# An antibody interface on a DUF424 family protein

A lysine on one of the target's helices stood out at this site, ringed by acidic, aliphatic and aromatic side chains from an antibody Fv. The target was a DUF424 family protein from a Micrarchaeota archaeon. All structures and outcomes here came from computed models assessed at the interface, not from measurement.

Target sequence: MYINLSVRGEKRIVAACDSELLGQVFEEGGAILDLERHKSFYMGEKADAGKLGNALGKFDSANLVGKKAVGVALERGIAEKEDVKYIKKVPHLQIYRI

Starting design: VH: QVQLVQSGAEVKKPGASVKVSCKASGYTFRLYAMQWVRQAPGQGLEWMGEIDIILDLIEYTENFKDRVTMTRDTSTSTVYMELSSLRSEDTAVYYCARDPWDGESEEDRQVWGQGTLVTVSS VL: DIQMTQSPSSLSASVGDRVTITCGASENIYYNLNWYQQKPGKAPKLLIYGADDLEDGVPSRFSGSGSGTDFTLTISSLQPEDFATYYCQNIYNNIYTFGQGTKVEIK

Predicted structure:
Amino acid sequence: MYINLSVRGEKRIVAACDSELLGQVFEEGGAILDLERHKSFYMGEKADAGKLGNALGKFDSANLVGKKAVGVALERGIAEKEDVKYIKKVPHLQIYRI
Amino acid sequence: QVQLVQSGAEVKKPGASVKVSCKASGYTFRLYAMQWVRQAPGQGLEWMGEIDIILDLIEYTENFKDRVTMTRDTSTSTVYMELSSLRSEDTAVYYCARDPWDGESEEDRQVWGQGTLVTVSS
Amino acid sequence: DIQMTQSPSSLSASVGDRVTITCGASENIYYNLNWYQQKPGKAPKLLIYGADDLEDGVPSRFSGSGSGTDFTLTISSLQPEDFATYYCQNIYNNIYTFGQGTKVEIK
Repeated sequence: MYINLSVRGEKRIVAACDSELLGQVFEEGGAILDLERHKSFYMGEKADAGKLGNALGKFDSANLVGKKAVGVALERGIAEKEDVKYIKKVPHLQIYRI
Repeated sequence: QVQLVQSGAEVKKPGASVKVSCKASGYTFRLYAMQWVRQAPGQGLEWMGEIDIILDLIEYTENFKDRVTMTRDTSTSTVYMELSSLRSEDTAVYYCARDPWDGESEEDRQVWGQGTLVTVSS
Repeated sequence: DIQMTQSPSSLSASVGDRVTITCGASENIYYNLNWYQQKPGKAPKLLIYGADDLEDGVPSRFSGSGSGTDFTLTISSLQPEDFATYYCQNIYNNIYTFGQGTKVEIK
């Protein structure tokens, strides 16, 4: 998968996307998941489960796309299956810390 | 070491069911989806479906959706594939296969089980 | 389900030959295609993922190209160990169908 770690206004952001999904557009009903238009938000460096898991140890928000990226968050218990949204069976998870 | 160990060969009559197990070891079972693929003698690979362990998502091809059931037991790190209403053309080797990860370790490579021969004869 | 059609079904070639195998998808799958090699009595081995990304440990004589509905596997200089059956696989849209296979034989 790809991971992009960024900081915006002192907020740490973890963006990750399964490699096979980048450059694709998924549309279902009125909802769109446009991974071509938003490619640069997710595209940083290659990462395995361990690297993403470490980044999810401390963050202000996370935006995760794909079963591999979302699976890491669920395995670490920082989100629940009910928090996951789907477009064309592609899982998408957004987490905000207060 | 990552391993997928499947249950042994089975001989069945037409109309019966078969349940093949695939026991995983050497990795975090819930992080990887498990696929089932079969190959009839002298024939090509046929993808049957996938179970995503942590998301509870199951997909079957149209050819199998009415006859196949995939389940998992996380306490034993085991995936099951059950095929019902067997016919002679279901004679094949059935493989479980784990999705690869983009990791740099050997543990992240695609892994296949050894295969399970199911013979359906009248 | 997305249908994958390989061509040719089989071919005969000599060591050193350039071999080209094609795979057509029934709908746009973007770059979501894998190539596998299978030798008799063995499980398939992943060669190329995402249409053109060579898997680690796979010799550089293997290459993949294409997108959308038309994909190609090329072996630039066939070696004795390359006589096998090759499969494409769609990995788009959660139903991961295989092509019917291409058997590469010694002439």

Binder residues are labelled heavy or light and numbered sequentially along each chain; residues without a chain label belong to the target.

That lysine, K67, formed salt bridges with heavy E50 and heavy D99, lay against heavy L55 and hydrogen-bonded to light Y96. Each round applied substitutions to the working design, the best one so far, and was judged against it.

## The heavy-chain loops and the light-chain flank

Round 1 made heavy G103H in CDR-H3, where the glycine only grazed D48. The substitution was predicted to be strongly deleterious. No reliable pose emerged, but the loop may have needed glycine's small size or backbone freedom.

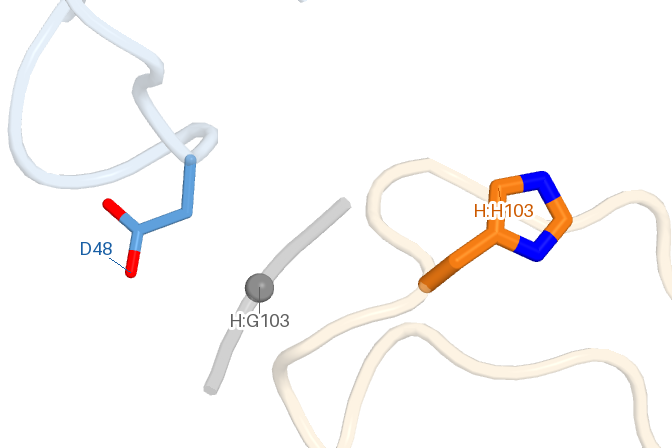
Heavy G103H near D48, overlaid on the earlier pose, with the old residue in gray, the new one in orange and the target's residues in blue. Here and below, any dashes link polar atoms that lie close in one sampled model; the discussion ignores those that don't recur across predictions.

Round 2 combined heavy L55E and heavy L57I in CDR-H2 with light N32E in CDR-L1. Heavy L55 had rested against K67, L74 and P91, and heavy L57 against Y86, while light N32 had brushed E20 and Q24. The variant was far inferior by the score and could not be placed with confidence. A carboxylate beside nonpolar L74, or another near E20, could have been costly, though neither was tested alone.

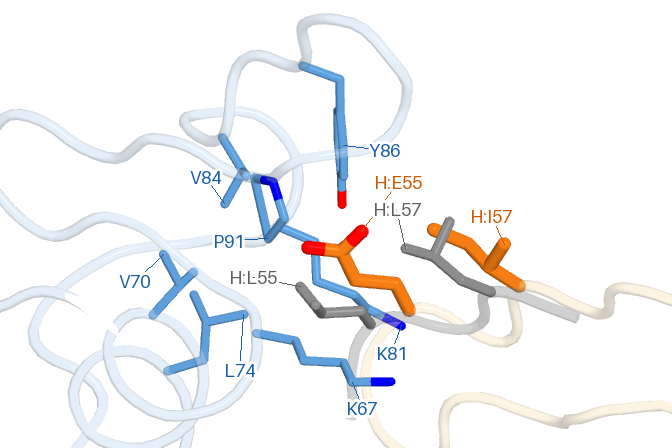
Heavy L55E and heavy L57I, overlaid on the earlier pose, with K67, L74, Y86 and P91.

In round 3, light Y30R replaced a CDR-L1 tyrosine that lay against Q24. It was predicted to be neutral and was not kept. The arginine hydrogen-bonded to the G23 backbone and formed a salt bridge with E36, but light Y92 lost its packing with F26 and light Y96 its hydrogen bond to K67. The gains and losses plausibly cancelled.

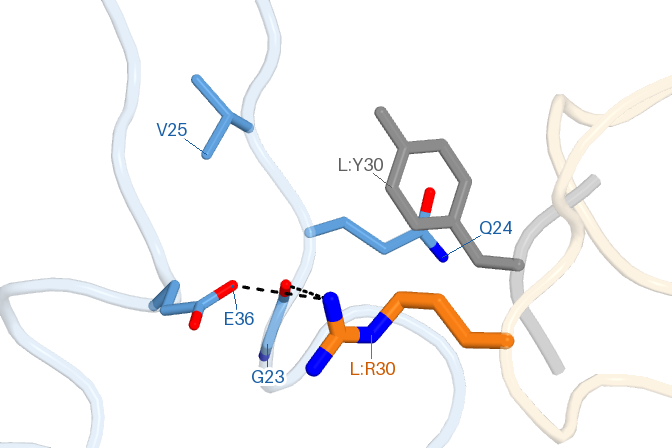
Light Y30R with G23, Q24, V25 and E36.

Round 4 tested light Y49Q, at a framework tyrosine that hydrogen-bonded to K46. This was computed to be unfavorable. The shorter glutamine may not have filled the ring's place, but the pose was too uncertain to show a cause.

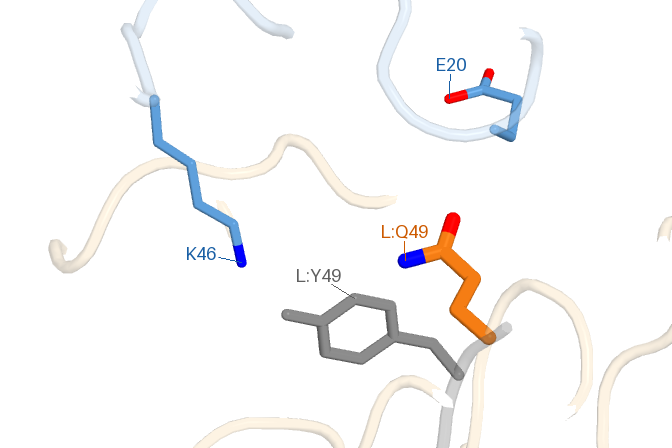
Light Y49Q with E20 and K46.

Round 5 brought together heavy L57Y, heavy D102M and light Y30H. The leucine had contacted Y86 and the tyrosine Q24, while the CDR-H3 aspartate had hydrogen-bonded to S19 and the M1 backbone. The result was expected to be a much weaker binder and had no dependable pose. Methionine could hardly have replaced the aspartate's hydrogen bonds, making it a likely but unproven contributor.

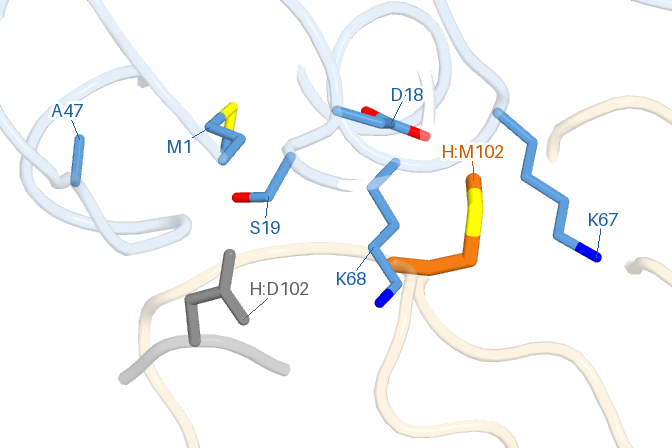
Heavy D102M, overlaid on the earlier pose, with M1, S19, K67 and K68.

Round 6 made heavy L55M, heavy G103N and, in CDR-L3, light Y92G. The leucine had sat among K67, L74 and P91, the glycine close to D48, and the tyrosine against Q24 and F26. The set was computed to be highly unfavorable. Its binding geometry was unresolved, so a more flexible side chain by L74, a constrained CDR-H3 and a missing ring all remained possible causes.

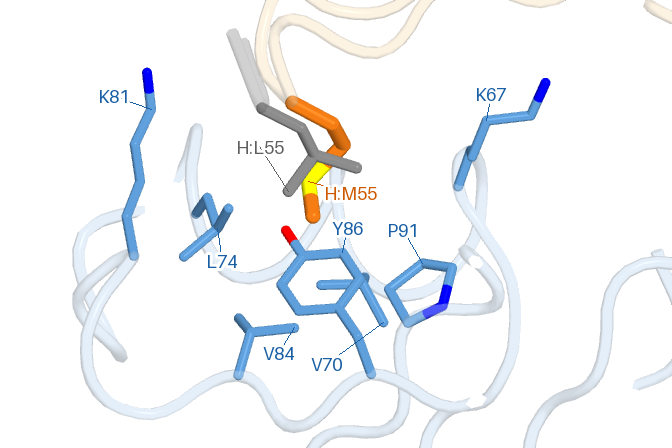
Heavy L55M with K67, V70, L74, Y86 and P91.

## Around the K67 helix

Round 7 introduced heavy P100G in CDR-H3, where the proline's backbone hydrogen-bonded to K68. The score was essentially unchanged, and the starting sequence remained the working design. Glycine kept the bond, suggesting that the ring was not needed for it. Elsewhere, heavy D52 settled against K67 and the heavy I54 backbone bonded to K81, while heavy D99 came near the like-charged E20.

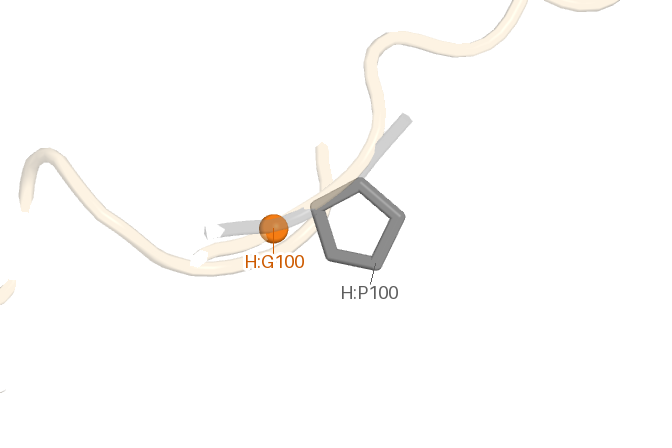
Heavy P100G, with no target residue close enough to be drawn.

In round 8, heavy L55Y put an aromatic ring in place of the leucine that touched K67, L74 and P91. The change was predicted to be severely deleterious. No trustworthy pose was found; the patch perhaps suited a compact nonpolar side chain better than a large ring bearing a hydroxyl.

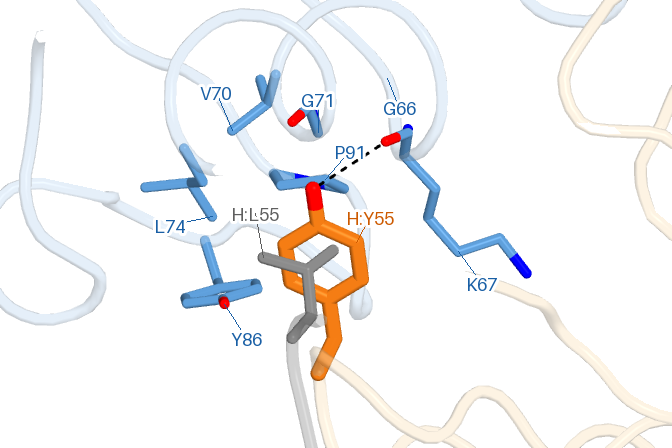
Heavy L55Y with K67, V70, G71, L74, Y86 and P91.

Round 9 combined heavy D52F in CDR-H2 with light Y49K and light Y92K. The aspartate had scarcely reached K67, light Y49 had bonded to K46, and light Y92 had covered Q24 and F26. This variant was superior by the score and became the working design.

Heavy F52 packed against K67 and G71, light K92 retained contact with Q24, and light K49 found no lasting partner. Heavy D99 gained a salt bridge to K68, and light N32 lay against E20 and bonded to its backbone. The salt bridge from heavy D56 to K81 was lost, as was the contact of heavy L57 with Y86. A phenyl ring could have suited the lysine's aliphatic stem and the helix surface left open by glycine, but no substitution could be credited separately.

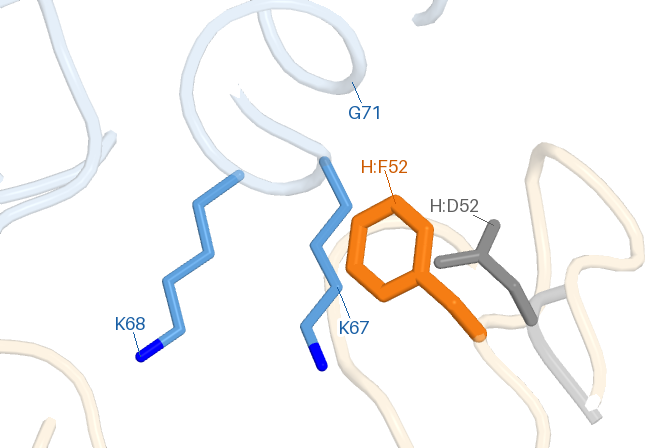
Heavy D52F with K67, K68 and G71.

Round 10 tested heavy R30P in CDR-H1, heavy E50L in CDR-H2 and light Y30L. The arginine had packed and paired with E75, the glutamate had formed a salt bridge with K67, and the tyrosine had touched Q24. A much weaker binder was expected, and the model gave no firm placement. Removing the charged partners of both E75 and K67 was a plausible cause, although proline might also have distorted its loop.

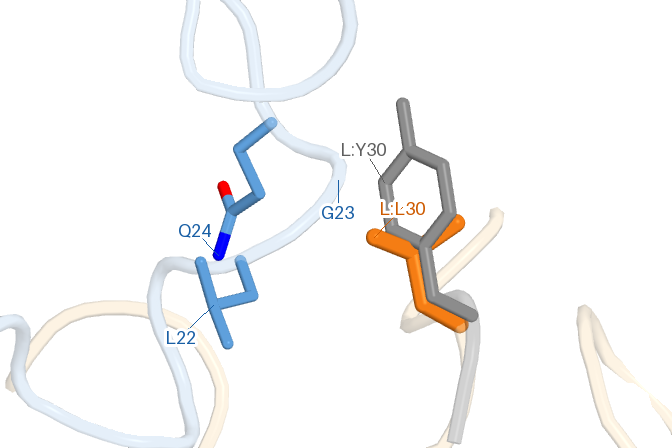
Light Y30L with L22, G23 and Q24.

Round 11 made heavy L55Q, at the leucine still lodged against K67, L74 and P91. It was far inferior by the score, with no credible pose. Glutamine offered similar bulk with a polar tip, so this result and the tyrosine result together suggested a need for both leucine's shape and its nonpolar character.

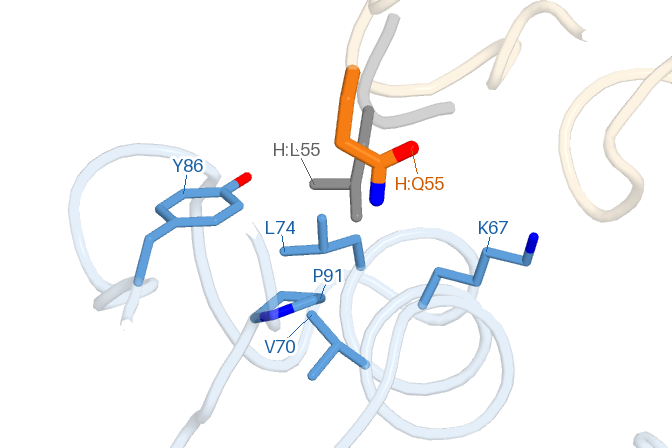
Heavy L55Q, overlaid on the earlier pose, with K67, V70, L74, Y86 and P91.

## Along CDR-H2 and CDR-H3

In round 12, heavy E59S replaced a CDR-H2 glutamate that formed a salt bridge with K89. The substitution was predicted to be beneficial and was carried forward. Serine made no persistent target contact, but heavy L55 now reached V70 and heavy L57 met P91, while light Y96 lost its bond to K67. A salt bridge to a loop lysine may have been worth less than the closer nonpolar packing that followed its removal.

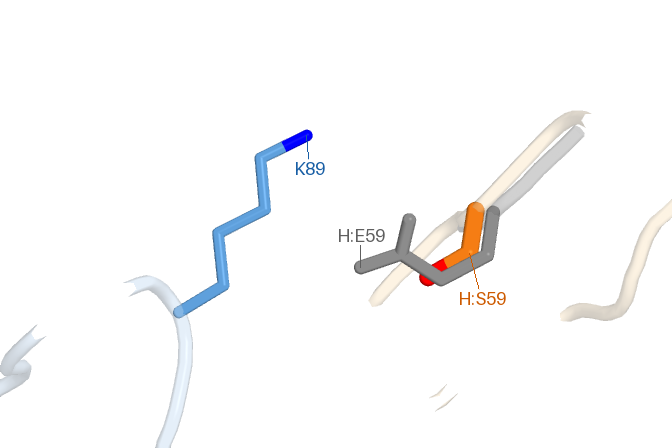
Heavy E59S with K89.

Round 13 joined heavy I54Q in CDR-H2 with light Y30H and light N93H. The isoleucine had lain against L74 and E75 and the tyrosine against Q24, while the CDR-L3 asparagine had skimmed Q24 and F26. The combination was computed to be strongly unfavorable, leaving the pose in doubt. A polar amide beside L74 may have been poorly tolerated, though either histidine could have contributed.

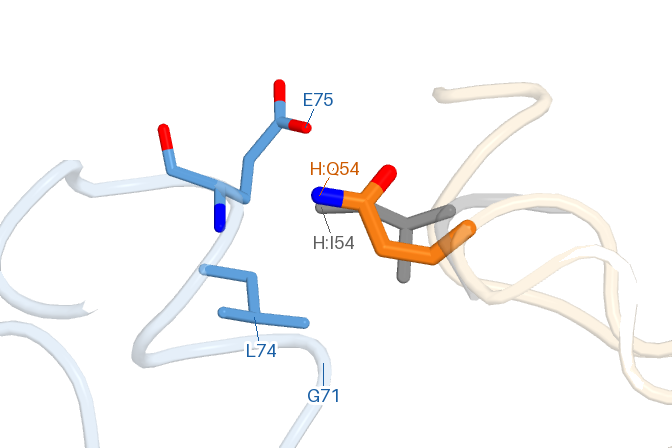
Heavy I54Q with G71, L74 and E75.

Round 14 tried heavy D102E, lengthening the acid that bonded to S19 and the M1 backbone. The variant was expected to be a far weaker binder. Glutamate kept those bonds, and light Y96 regained K67, but packing was lost between heavy L57 and P91 and between light N32 and E20. Heavy D108 also drew away from the like-charged D48. The extra methylene may have displaced the Fv, though the contacts did not account for so large an effect.

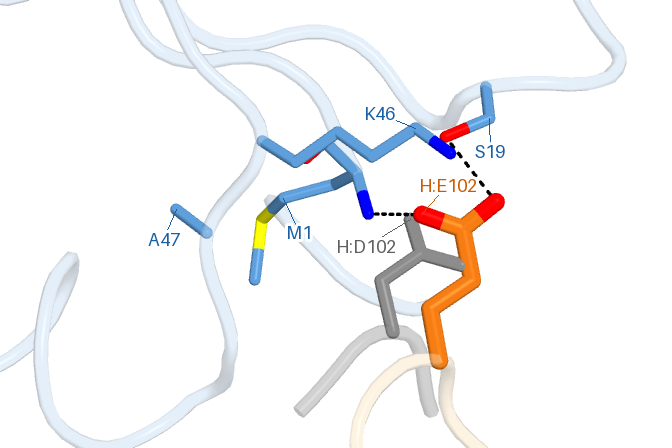
Heavy D102E with M1, S19, K46 and A47.

In round 15, heavy W101D replaced a CDR-H3 tryptophan that spread across M1, D48, A49, K68 and V72. This was computed to be favorable and entered the working design. The aspartate lay against D48 and hydrogen-bonded to the A49 backbone, while heavy D102 gained packing with K46 and heavy D108 with D48. The smaller residue may have let the loop sit closer, with the backbone bond helping to offset the crowding of negative charges.

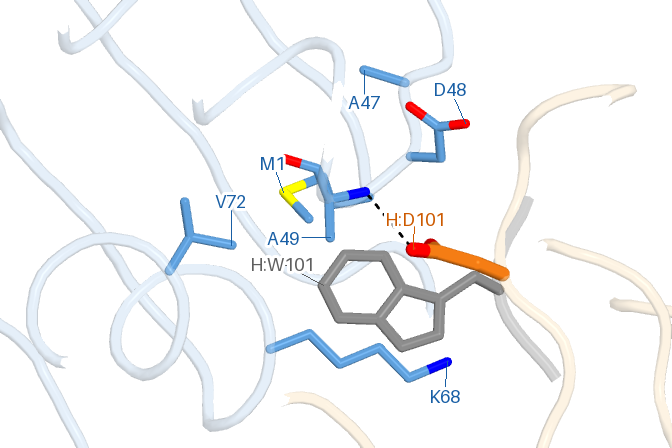
Heavy W101D with M1, D48, A49, K68 and V72.

## The rim of the interface

Round 16 made light Y31K, at a CDR-L1 tyrosine with no consistent target contact. It was predicted to be highly deleterious. The lysine had no regular partner either, so direct contacts offered no explanation; the ring may have supported the binder's own loops.

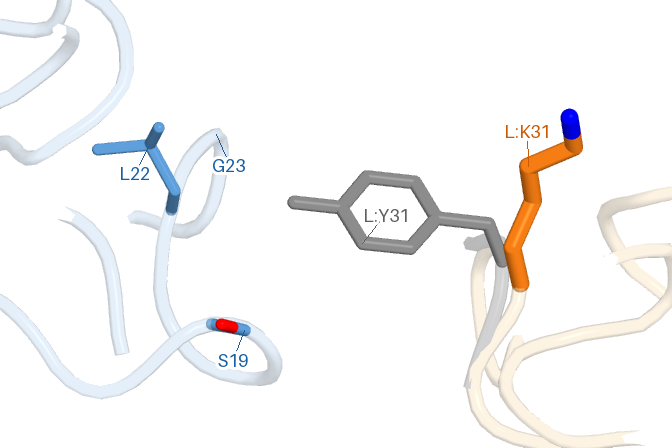
Light Y31K with S19, L22 and G23.

Round 17 combined heavy T28N in CDR-H1 with the reversions heavy S59E and light K49Y. The threonine had rested on E75, whereas the serine and lysine had no stable target contacts. The variant was inferior by the score and was set aside. Heavy E59 recovered its salt bridge with K89, but heavy N28 only grazed E75 and light Y49 stayed unengaged. This fitted the idea that the K89 pairing offered little net benefit, without isolating it.

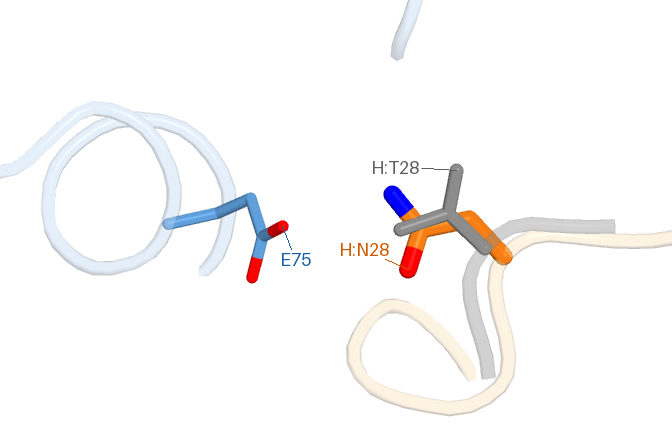
Heavy T28N with E75.

Round 18 tested heavy T28N and light K49Y with heavy D102E. The threonine had touched E75, the lysine had lacked a steady partner, and the aspartate had bonded to M1 and S19 while lying against K46. The set was computed to be unfavorable and was not adopted. Heavy N28 hydrogen-bonded to E75, and light Y49 just reached K46. Heavy E102 kept its hydrogen bonds but lost the K46 packing, and round 14 made it the likeliest cause.

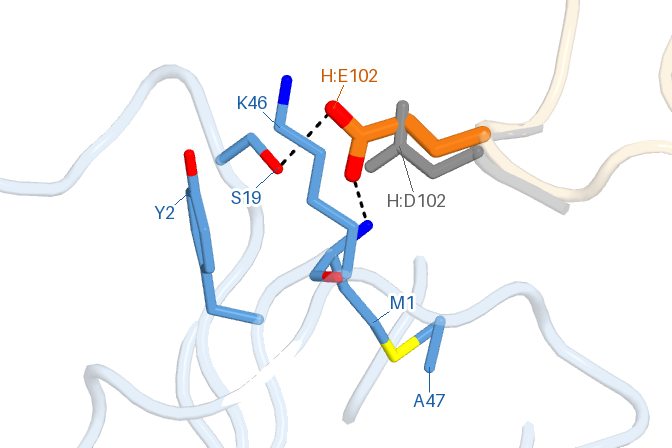
Heavy D102E with M1, Y2, S19, K46 and A47.

## The interface as a whole

The best design came from round 15 and carried heavy D52F, heavy E59S, heavy W101D, light Y49K and light Y92K. It was far superior to the start by the score, and its interface was predicted with confidence.

Final design: VH: QVQLVQSGAEVKKPGASVKVSCKASGYTFRLYAMQWVRQAPGQGLEWMGEIFIILDLISYTENFKDRVTMTRDTSTSTVYMELSSLRSEDTAVYYCARDPDDGESEEDRQVWGQGTLVTVSS VL: DIQMTQSPSSLSASVGDRVTITCGASENIYYNLNWYQQKPGKAPKLLIKGADDLEDGVPSRFSGSGSGTDFTLTISSLQPEDFATYYCQNIKNNIYTFGQGTKVEIK

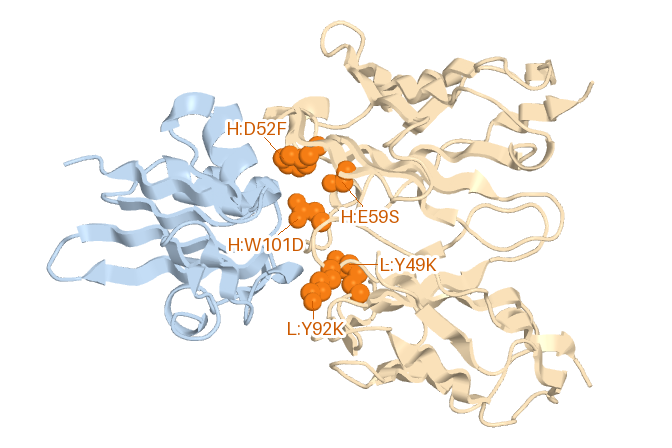
The whole final complex, with the target in pale blue, the binder in pale orange and the side chains that differ from the start as orange spheres.

The predictions favored a nonpolar CDR-H2 face against the target helix from K67 to E75. Leucine at heavy 55 had the clearest support, while the evidence for phenylalanine at heavy 52 and isoleucine at heavy 54 came from combined substitutions. Complementary charges bordered this patch, with heavy E50 on K67 and heavy R30 on E75.

In CDR-H3, they favored short side chains: aspartates at heavy 101 and 102 to bond with S19 and the backbone of A49 and M1, and glycine at heavy 103. Serine was preferred to a salt-bridging glutamate at heavy 59. The light chain supplied a largely polar flank, with light Y30 on Q24, light N32 on E20, light D53 on K46 and light N94 on K67.

The predictions argued against polar or bulky replacements at heavy 55, a longer acid at heavy 102, a large residue at heavy 103 and lysine in place of light Y31, even though that tyrosine made no steady contact with the target.